# Editing a minibinder against B9 domain-containing protein 2

The target is B9 domain-containing protein 2 from Oxymonadida, or possibly one domain of it.

Target sequence: MAELFVVGEVLGASGFNGNNLVCKYAVAFGENWRLSEGEASGQTQTDYPKGGMAIWSHPIDLHFTTRSVLGWPKLALQVFRIDQYGNYDLEGYGYVQIPISPGMYNLKCVTWKPTGTLKEEFAESFMGITPRLRDESLVVSSEDRRQLRTRSSGIIYVNLSLIERELERQGVSTQGEQSDGAGVSD

Starting binder: SKLIDVLKKMLRRLEVKLQKYGAQMAQYESGGFEIPEDLRESYEQVERDIERIRKKIEKLEREQ

The two are predicted to dock like this:
Amino acid sequence: MAELFVVGEVLGASGFNGNNLVCKYAVAFGENWRLSEGEASGQTQTDYPKGGMAIWSHPIDLHFTTRSVLGWPKLALQVFRIDQYGNYDLEGYGYVQIPISPGMYNLKCVTWKPTGTLKEEFAESFMGITPRLRDESLVVSSEDRRQLRTRSSGIIYVNLSLIERELERQGVSTQGEQSDGAGVSD
Amino acid sequence: SKLIDVLKKMLRRLEVKLQKYGAQMAQYESGGFEIPEDLRESYEQVERDIERIRKKIEKLEREQ
């Protein structure tokens, strides 16, 4: 049984309009994977960027076990703005492919969202799929994204440390660990 | 262990975050203003995260 530890943070986001921003995350993984510890989904606190960058520093702490490299975990992300009535308005969504090699990674998630009238046409074509498309796997699928009219939105920043145990017996290389970062000041 | 080291780095970042929220709350109090509810909620969430990570580190250290 191989293990993967994904430890890091949803650091923040840039390029989104408005205040009162939150980020939701969810992890999608194949049938041979089990999430042994941690939450498969979560949400940051609200942040108030003043014409700049939302900063959440929300912890990610996931422990997987698996029998196969197939179905490698993916991280789906959504940014919402909370209005004065407490409603969540989608500002963008995207995904991060979790790297296979152990090490430390500073990842950027480019986001998008469906647009106006084309979104309504696509909803009819997709059998009433919600604006977020209800299926989190759709956020991580480039094929489904190509079928929707979207516009580029902001960027979400995710820092991950990956630690792997016994994954070489499952056919995964572990030689990608980065040796820098030993002098991190935090 | 490498996992424990990474978790300890995460804990230090969370502690810095808690200090920042605490300082913001203190500024409201010294000015005679009520602390915004969302700021208090954020502080409490970070407290819960810190406690969870500390317990995880303690558990891993016992297993060594």

All structures and binding outcomes here are computed predictions, and none has been measured.

## Trial 1: D38L

Problem: What happens when D38L replaces an aspartate in the binder's second helix with leucine?

Solution: The edit is predicted to be neutral, so the starting design remains the current lead. Asp38 hydrogen-bonds to and rests against target Tyr48, whereas leucine meets target Asn20. New contacts elsewhere, including a hydrogen bond from binder Lys17 to the backbone of target Ile55, may offset the loss.

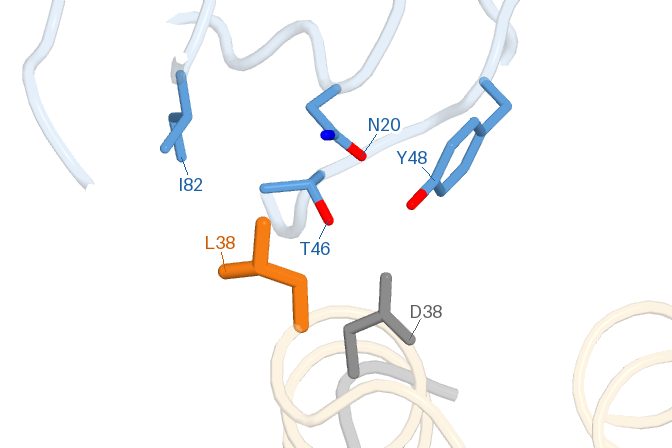
D38L, with the old side chain gray, the new one orange, and target residues including Asn20 and Tyr48 blue. In every panel, a dashed line is a polar contact in that particular model; only those that persist from model to model count as bonds in the text.

## Trial 2: L3K and V6S

Problem: L3K and V6S make the start of the first helix more polar. How does binding respond?

Solution: Predicted affinity falls. Binder Leu3 and Val6 together cover target Phe5, Val7, Ser161 and Ile163. The variant cannot be placed reliably, but a charged lysine and a small serine probably suit this largely nonpolar patch poorly.

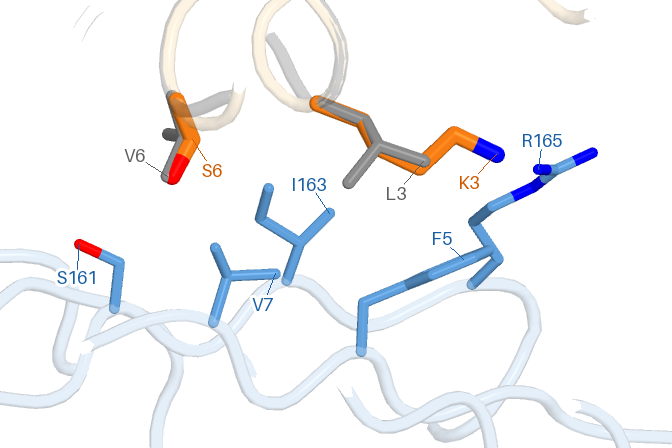
L3K and V6S laid onto the earlier pose, near target Phe5, Val7 and Ile163.

## Trial 3: L3V and L7R

Problem: What if L3V shortens one first-helix leucine while L7R swaps another for a positive charge?

Solution: Predicted affinity is about level, and neither edit is kept. Val3 still touches target Phe5 and Ile163. Arg7 trades leucine's contact with target Val7 for a salt bridge to target Asp61, but binder Arg52 loses its own bridge there, so one arginine may simply substitute for the other.

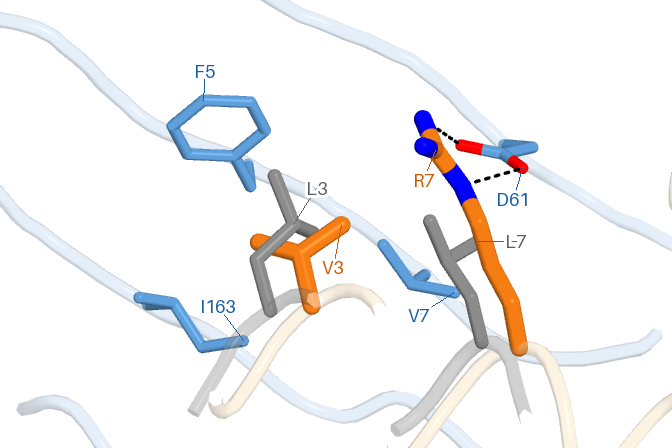
L3V and L7R beside target Phe5, Val7, Asp61 and Ile163.

## Trial 4: L3N and D38I

Problem: L3N adds polarity to the first helix, and D38I removes a charge from the second. What is the net effect?

Solution: The pair is predicted to be deleterious, with no dependable bound structure. Since position 38 tolerates leucine, suspicion leans toward the polar Asn3, which replaces a hydrophobic partner of target Phe5 and Ile163. Neither edit is isolated, however.

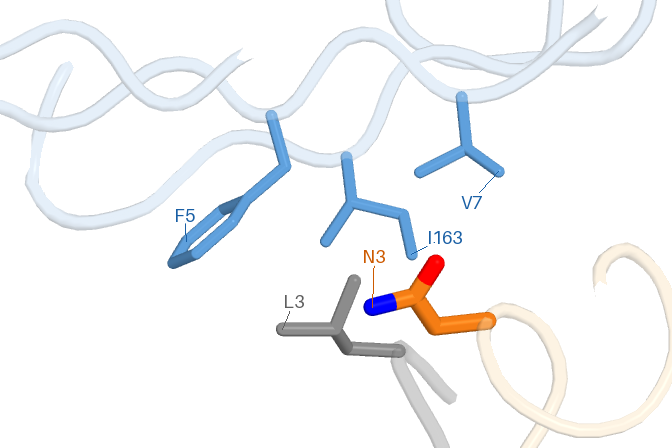
L3N near target Phe5, Val7 and Ile163.

## Trial 5: K56Y

Problem: How does the binder fare when K56Y puts an aromatic ring late in the second helix?

Solution: It is less likely to bind, by the model. Lys56 forms salt bridges with target Glu37 and Asp61, which uncharged tyrosine cannot reproduce. That is a plausible cause, although the variant's placement is uncertain.

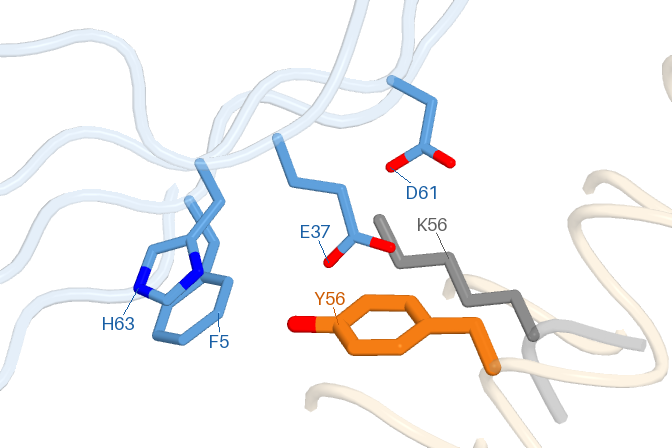
K56Y with target Glu37, Asp61 and His63.

## Trial 6: S42T and R52V

Problem: S42T and R52V bring beta-branched side chains into the second helix. What follows?

Solution: The modelled interface deteriorates, and no trustworthy arrangement emerges. Ser42 only grazes target Gln45 and Thr46, while Arg52 pairs with target Asp61. Removing that positive charge may matter, as may the low helix propensity of beta-branched residues.

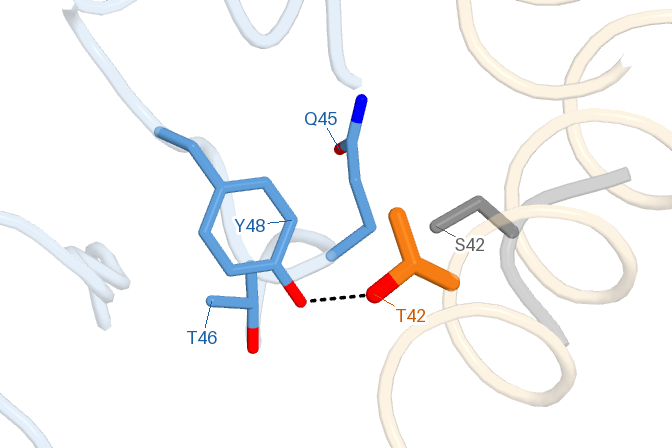
S42T beside target Gln45, Thr46 and Tyr48.

## Trial 7: V6Q and M10F

Problem: What do V6Q and M10F, an amide and a ring on successive turns of the first helix, do together?

Solution: They lower predicted affinity. Val6 lies against target Val7, Ser161 and Ile163, and Met10 against target Val7, Gly8 and Pro59. Glutamine may be too polar or phenylalanine too bulky, but the new geometry is too uncertain to tell.

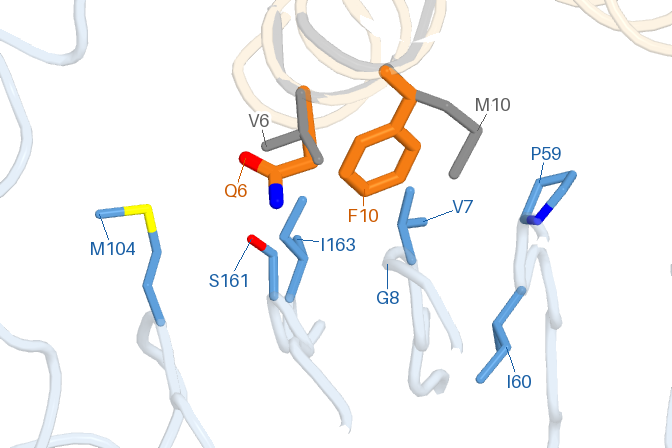
V6Q and M10F laid onto the earlier pose, near target Val7, Pro59 and Ile163.

## Trial 8: L14Y and S42Q

Problem: L14Y and S42Q enlarge a side chain on each helix. Which way does the prediction go?

Solution: Binding becomes less likely, by the model, which finds no convincing fit. Leu14 sits against target Pro59, where tyrosine could be crowded. A longer residue at binder position 42, next to target Gln45, could also contribute.

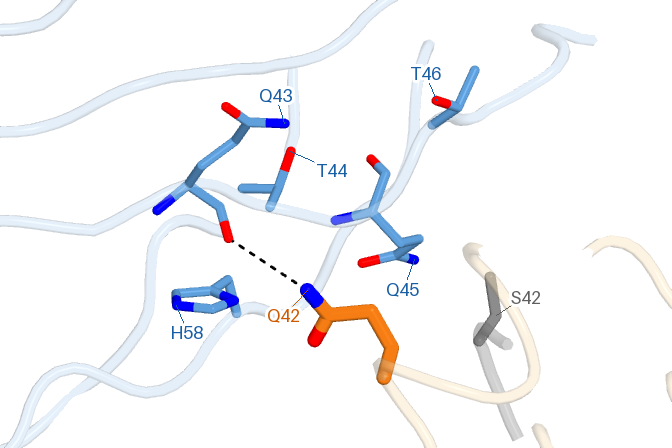
S42Q among target Gln43, Gln45, Thr46 and His58.

## Trial 9: L3K and K56M

Problem: Suppose L3K adds a lysine to the first helix and K56M takes one from the second. What results?

Solution: Predicted affinity drops, and the binder's position is unresolved. Net charge is unchanged, but its location probably matters: the leucine facing target Phe5 and Ile163 becomes charged, while the partner of target Glu37 and Asp61 becomes neutral.

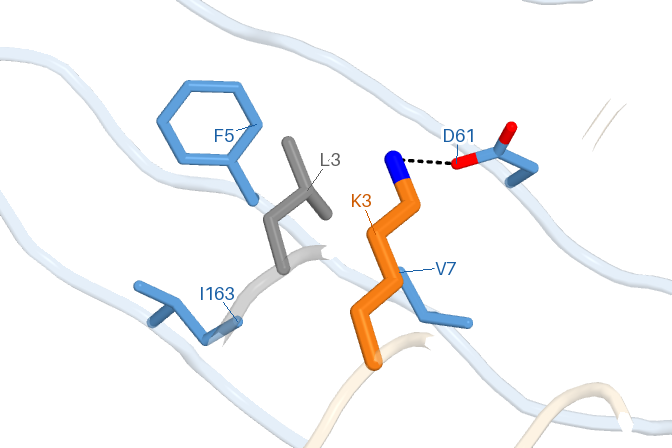
L3K with target Phe5, Val7 and Ile163.

## Trial 10: L3V and K56G

Problem: What comes of trimming a side chain on each helix with L3V and K56G?

Solution: The combination is predicted to be deleterious and yields no reliable complex. Val3 is tolerated alongside L7R, which points tentatively to Gly56. Glycine cannot form salt bridges with target Glu37 and Asp61, and it tends to destabilize helices.

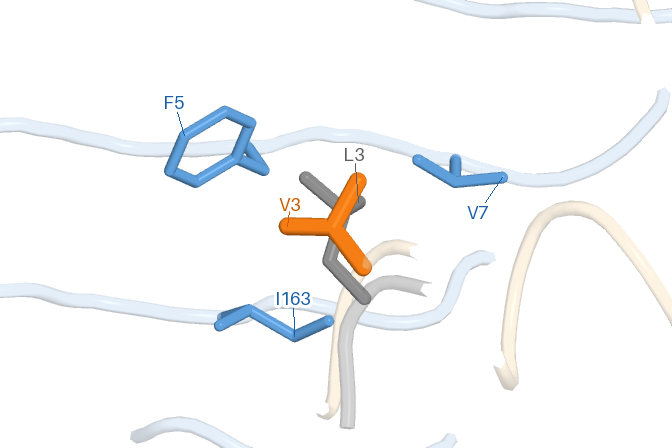
L3V laid onto the earlier pose, beside target Phe5, Val7 and Ile163.

## Trial 11: K17R and R52E

Problem: K17R preserves a charge on the first helix, and R52E reverses one on the second. How does the pair fare?

Solution: The modelled interface worsens, leaving the binding mode unclear. Lys17 hydrogen-bonds to the backbone of target Trp56, and Arg52 pairs with target Asp61. Glutamate would probably repel that aspartate, though a cost from Arg17 cannot be excluded.

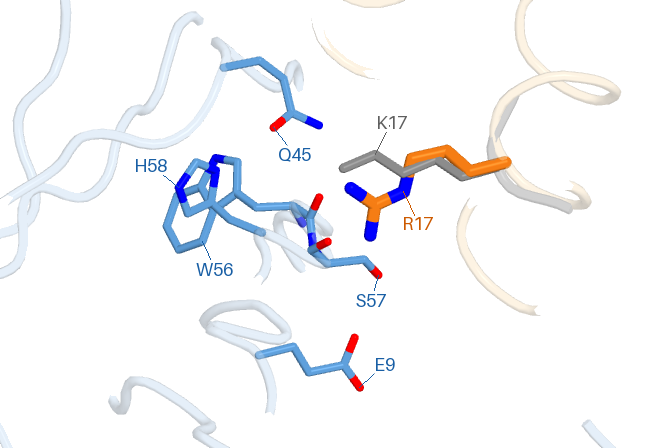
K17R laid onto the earlier pose, near target Gln45, Trp56 and Ser57.

## Trial 12: V6I and M10L

Problem: V6I and M10L reshape two first-helix residues while keeping them hydrophobic. What should we expect?

Solution: Predicted affinity holds about steady, and the starting design stays the current lead. Ile6 retains valine's contacts with target Val7, Ser161 and Ile163. Leu10 keeps target Pro59 but leaves target Val7 and Gly8. This surface seems to accept modest aliphatic exchanges.

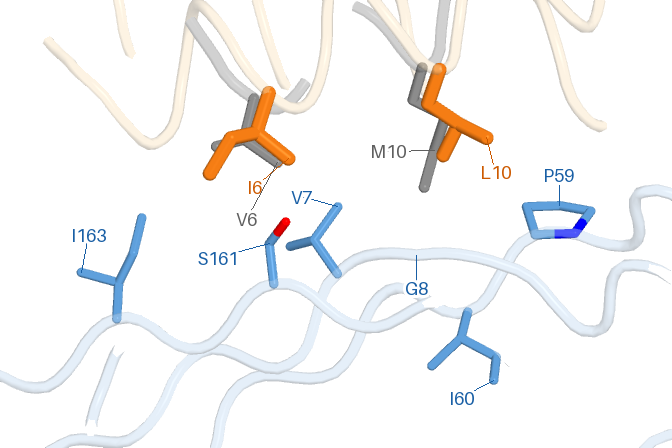
V6I and M10L with target Val7, Pro59, Ser161 and Ile163.

## Trial 13: L14Q

Problem: What happens when L14Q places a polar amide midway along the first helix?

Solution: Predicted affinity rises sharply, and this variant becomes the current lead. Gln14 preserves leucine's contact with target Pro59 and adds a hydrogen bond to the backbone of target Ser57. Binder Arg13 also settles against target Glu9. Glutamine probably helps because its methylenes still pack while its amide satisfies an exposed backbone group.

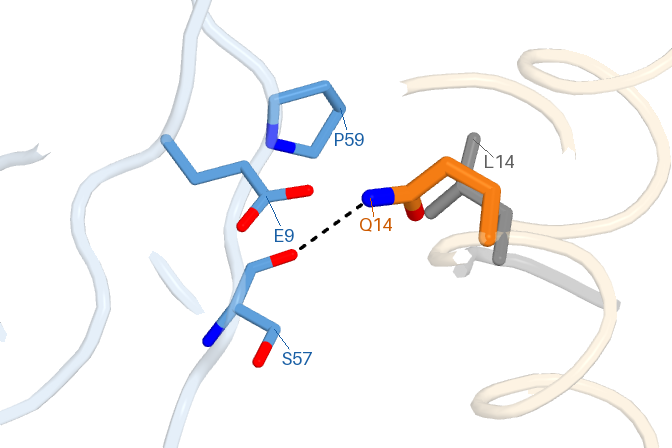
L14Q beside target Glu9, Ser57 and Pro59.

## Trial 14: M10L and Q24R

Problem: With binder Gln14 in place, what do M10L and Q24R do to the first helix's fit?

Solution: The modelled interface improves, and both edits are carried forward. Met10 now touches target Val7, Pro59 and Asp61, whereas Leu10 touches target Val7, Glu9 and Pro59. Neither Gln24 nor Arg24 makes a lasting target contact. Leucine may fit better in this setting, but the contacts do not establish which edit helps.

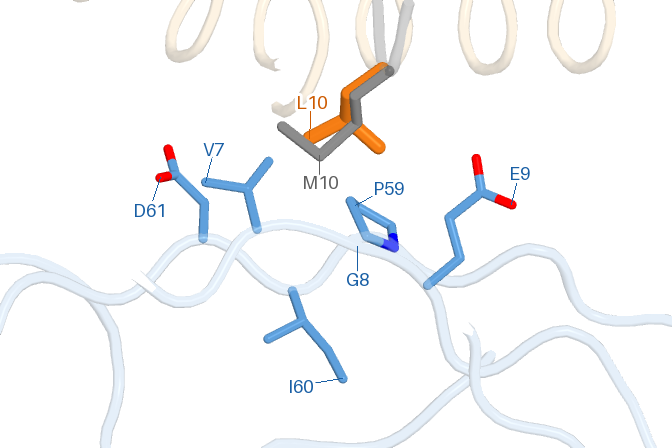
M10L among target Val7, Glu9, Pro59 and Asp61.

## Trial 15: L3F

Problem: L3F puts a larger hydrophobic residue near the binder's N-terminus. How does that play out?

Solution: The binder is far less likely to bind, by the model. Phe3 keeps target Phe5 and Ile163 and adds target Val7. However, binder Lys2 and Val6 lose contact with Ile163, and binder Lys56 stops packing against target Asp61. The ring may gain its place by displacing its neighbours.

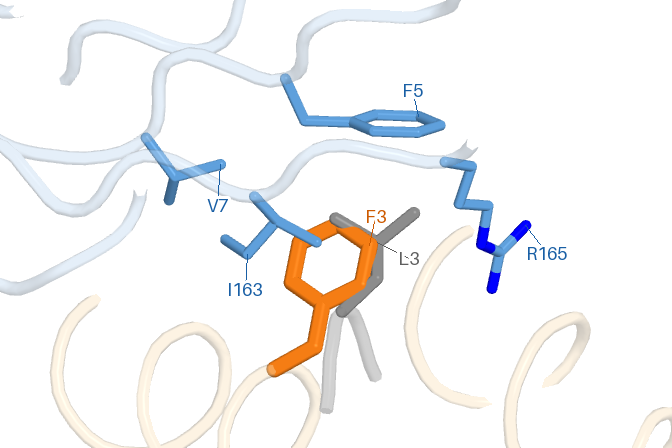
L3F near target Phe5, Val7, Ile163 and Arg165.

## Trial 16: L7Y and Y21H

Problem: L7Y adds a tyrosine to the first helix, while Y21H replaces another. Where does the balance lie?

Solution: The pair is predicted to be beneficial and joins the current lead. Tyr7 keeps leucine's contact with target Val7 while also touching and hydrogen-bonding to target Asp61. His21 merely brushes target Gln45, giving up tyrosine's hydrogen bond. Binder Lys56 lets go of Asp61, and binder Lys2 of target Ile163. Tyr7 plausibly outweighs these losses, though neither edit is tested alone.

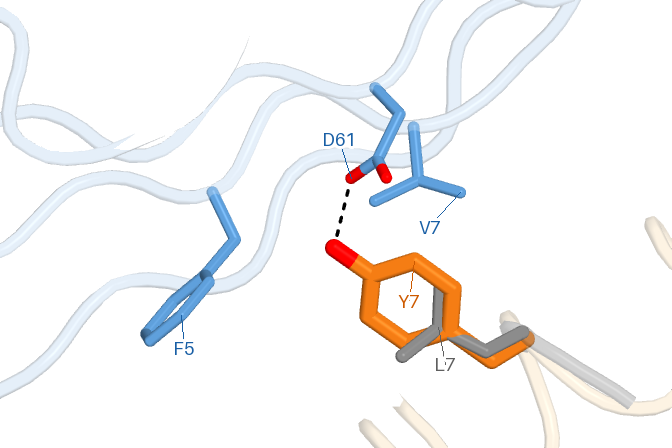
L7Y with target Phe5, Val7 and Asp61.

## Trial 17: H21W and D49L

Problem: What is the effect of making both helices more hydrophobic with H21W and D49L?

Solution: Predicted affinity falls steeply. Trp21 makes fuller contact with target Gln45, and Leu49 touches target Pro59 as aspartate does. Binder Lys56 regains its bridge to target Asp61, but binder Lys17 loses packing against target Ser57, and binder Lys59 its bridge to target Glu37. Added bulk may shift the helices, though these contacts hardly explain so large a fall.

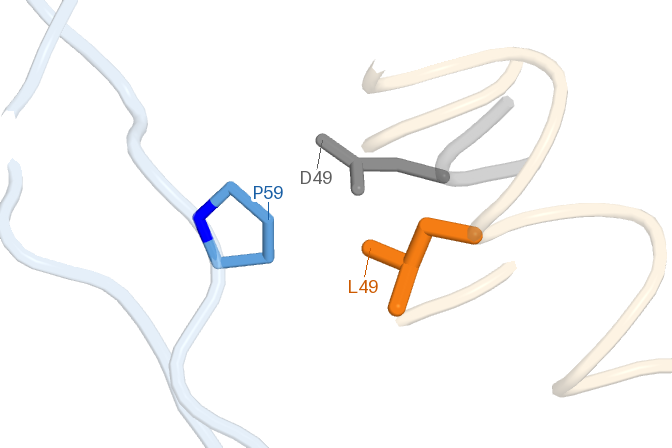
D49L beside target Pro59.

## Trial 18: L3Y and R13L

Problem: On the first helix, L3Y introduces a ring and R13L removes a charge. How does the design respond?

Solution: The modelled interface deteriorates, so the current lead stands. Tyr3 reaches target Arg165 as well as Phe5 and Ile163, but Leu13 gives up arginine's salt bridge to target Glu9. Binder Leu10 and Gln14 lose Glu9 too, and binder Lys59 loses target Glu37, although binder Lys56 regains target Asp61. Either the ring or the disruption around Glu9 could be responsible.

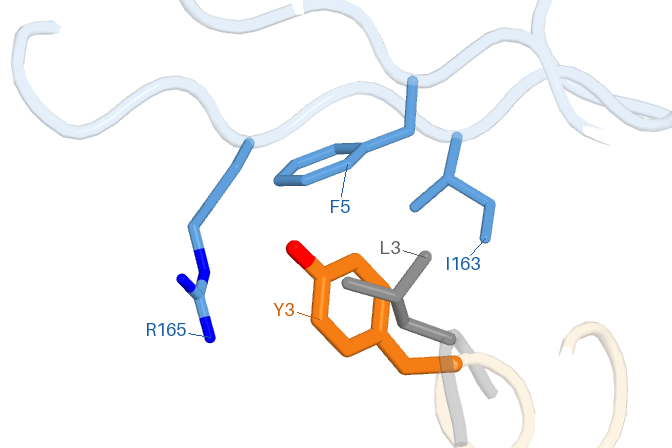
L3Y near target Phe5, Ile163 and Arg165.

## The resulting design

The best design overall carries L7Y, M10L, L14Q, Y21H and Q24R. By the model it is far more likely to bind than the start, and its interface is confidently predicted.

Final binder: SKLIDVYKKLLRRQEVKLQKHGARMAQYESGGFEIPEDLRESYEQVERDIERIRKKIEKLEREQ

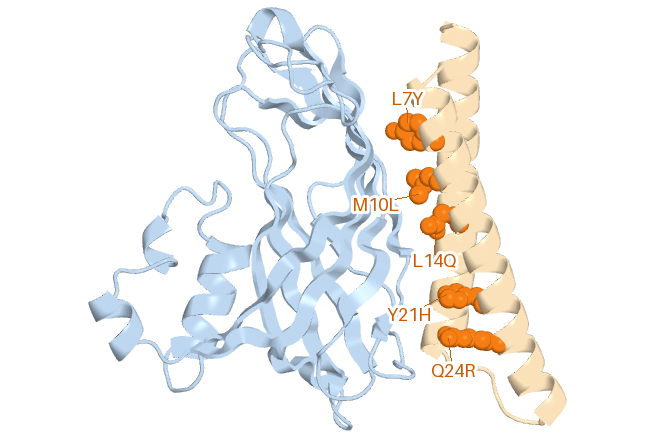
The final complex, with the target pale blue, the binder pale orange and side chains that differ from the start as orange spheres.

## What this target wants

The predictions favor aliphatic side chains at binder positions 3, 6 and 10, covering target Phe5, Val7, Pro59 and Ile163. Beside them, they favor residues that both pack and hydrogen-bond. Binder Gln14, reaching the backbone of target Ser57, is the clearest case, while binder Tyr7, reaching target Asp61, is supported only as part of a pair.

Around this core, the predictions favor positive charge facing the target's acids: binder Arg13 at target Glu9, binder Arg52 at target Asp61, and binder Lys56 and Lys59 at target Glu37. Binder Lys17 adds hydrogen bonds to the target backbone.

They disfavor polar or aromatic residues at binder position 3, polar ones at 6, loss of positive charge at 13, 52 or 56, and Trp21 combined with Leu49. Among these warnings, only L3F and K56Y rest on single edits, so the others are less certain.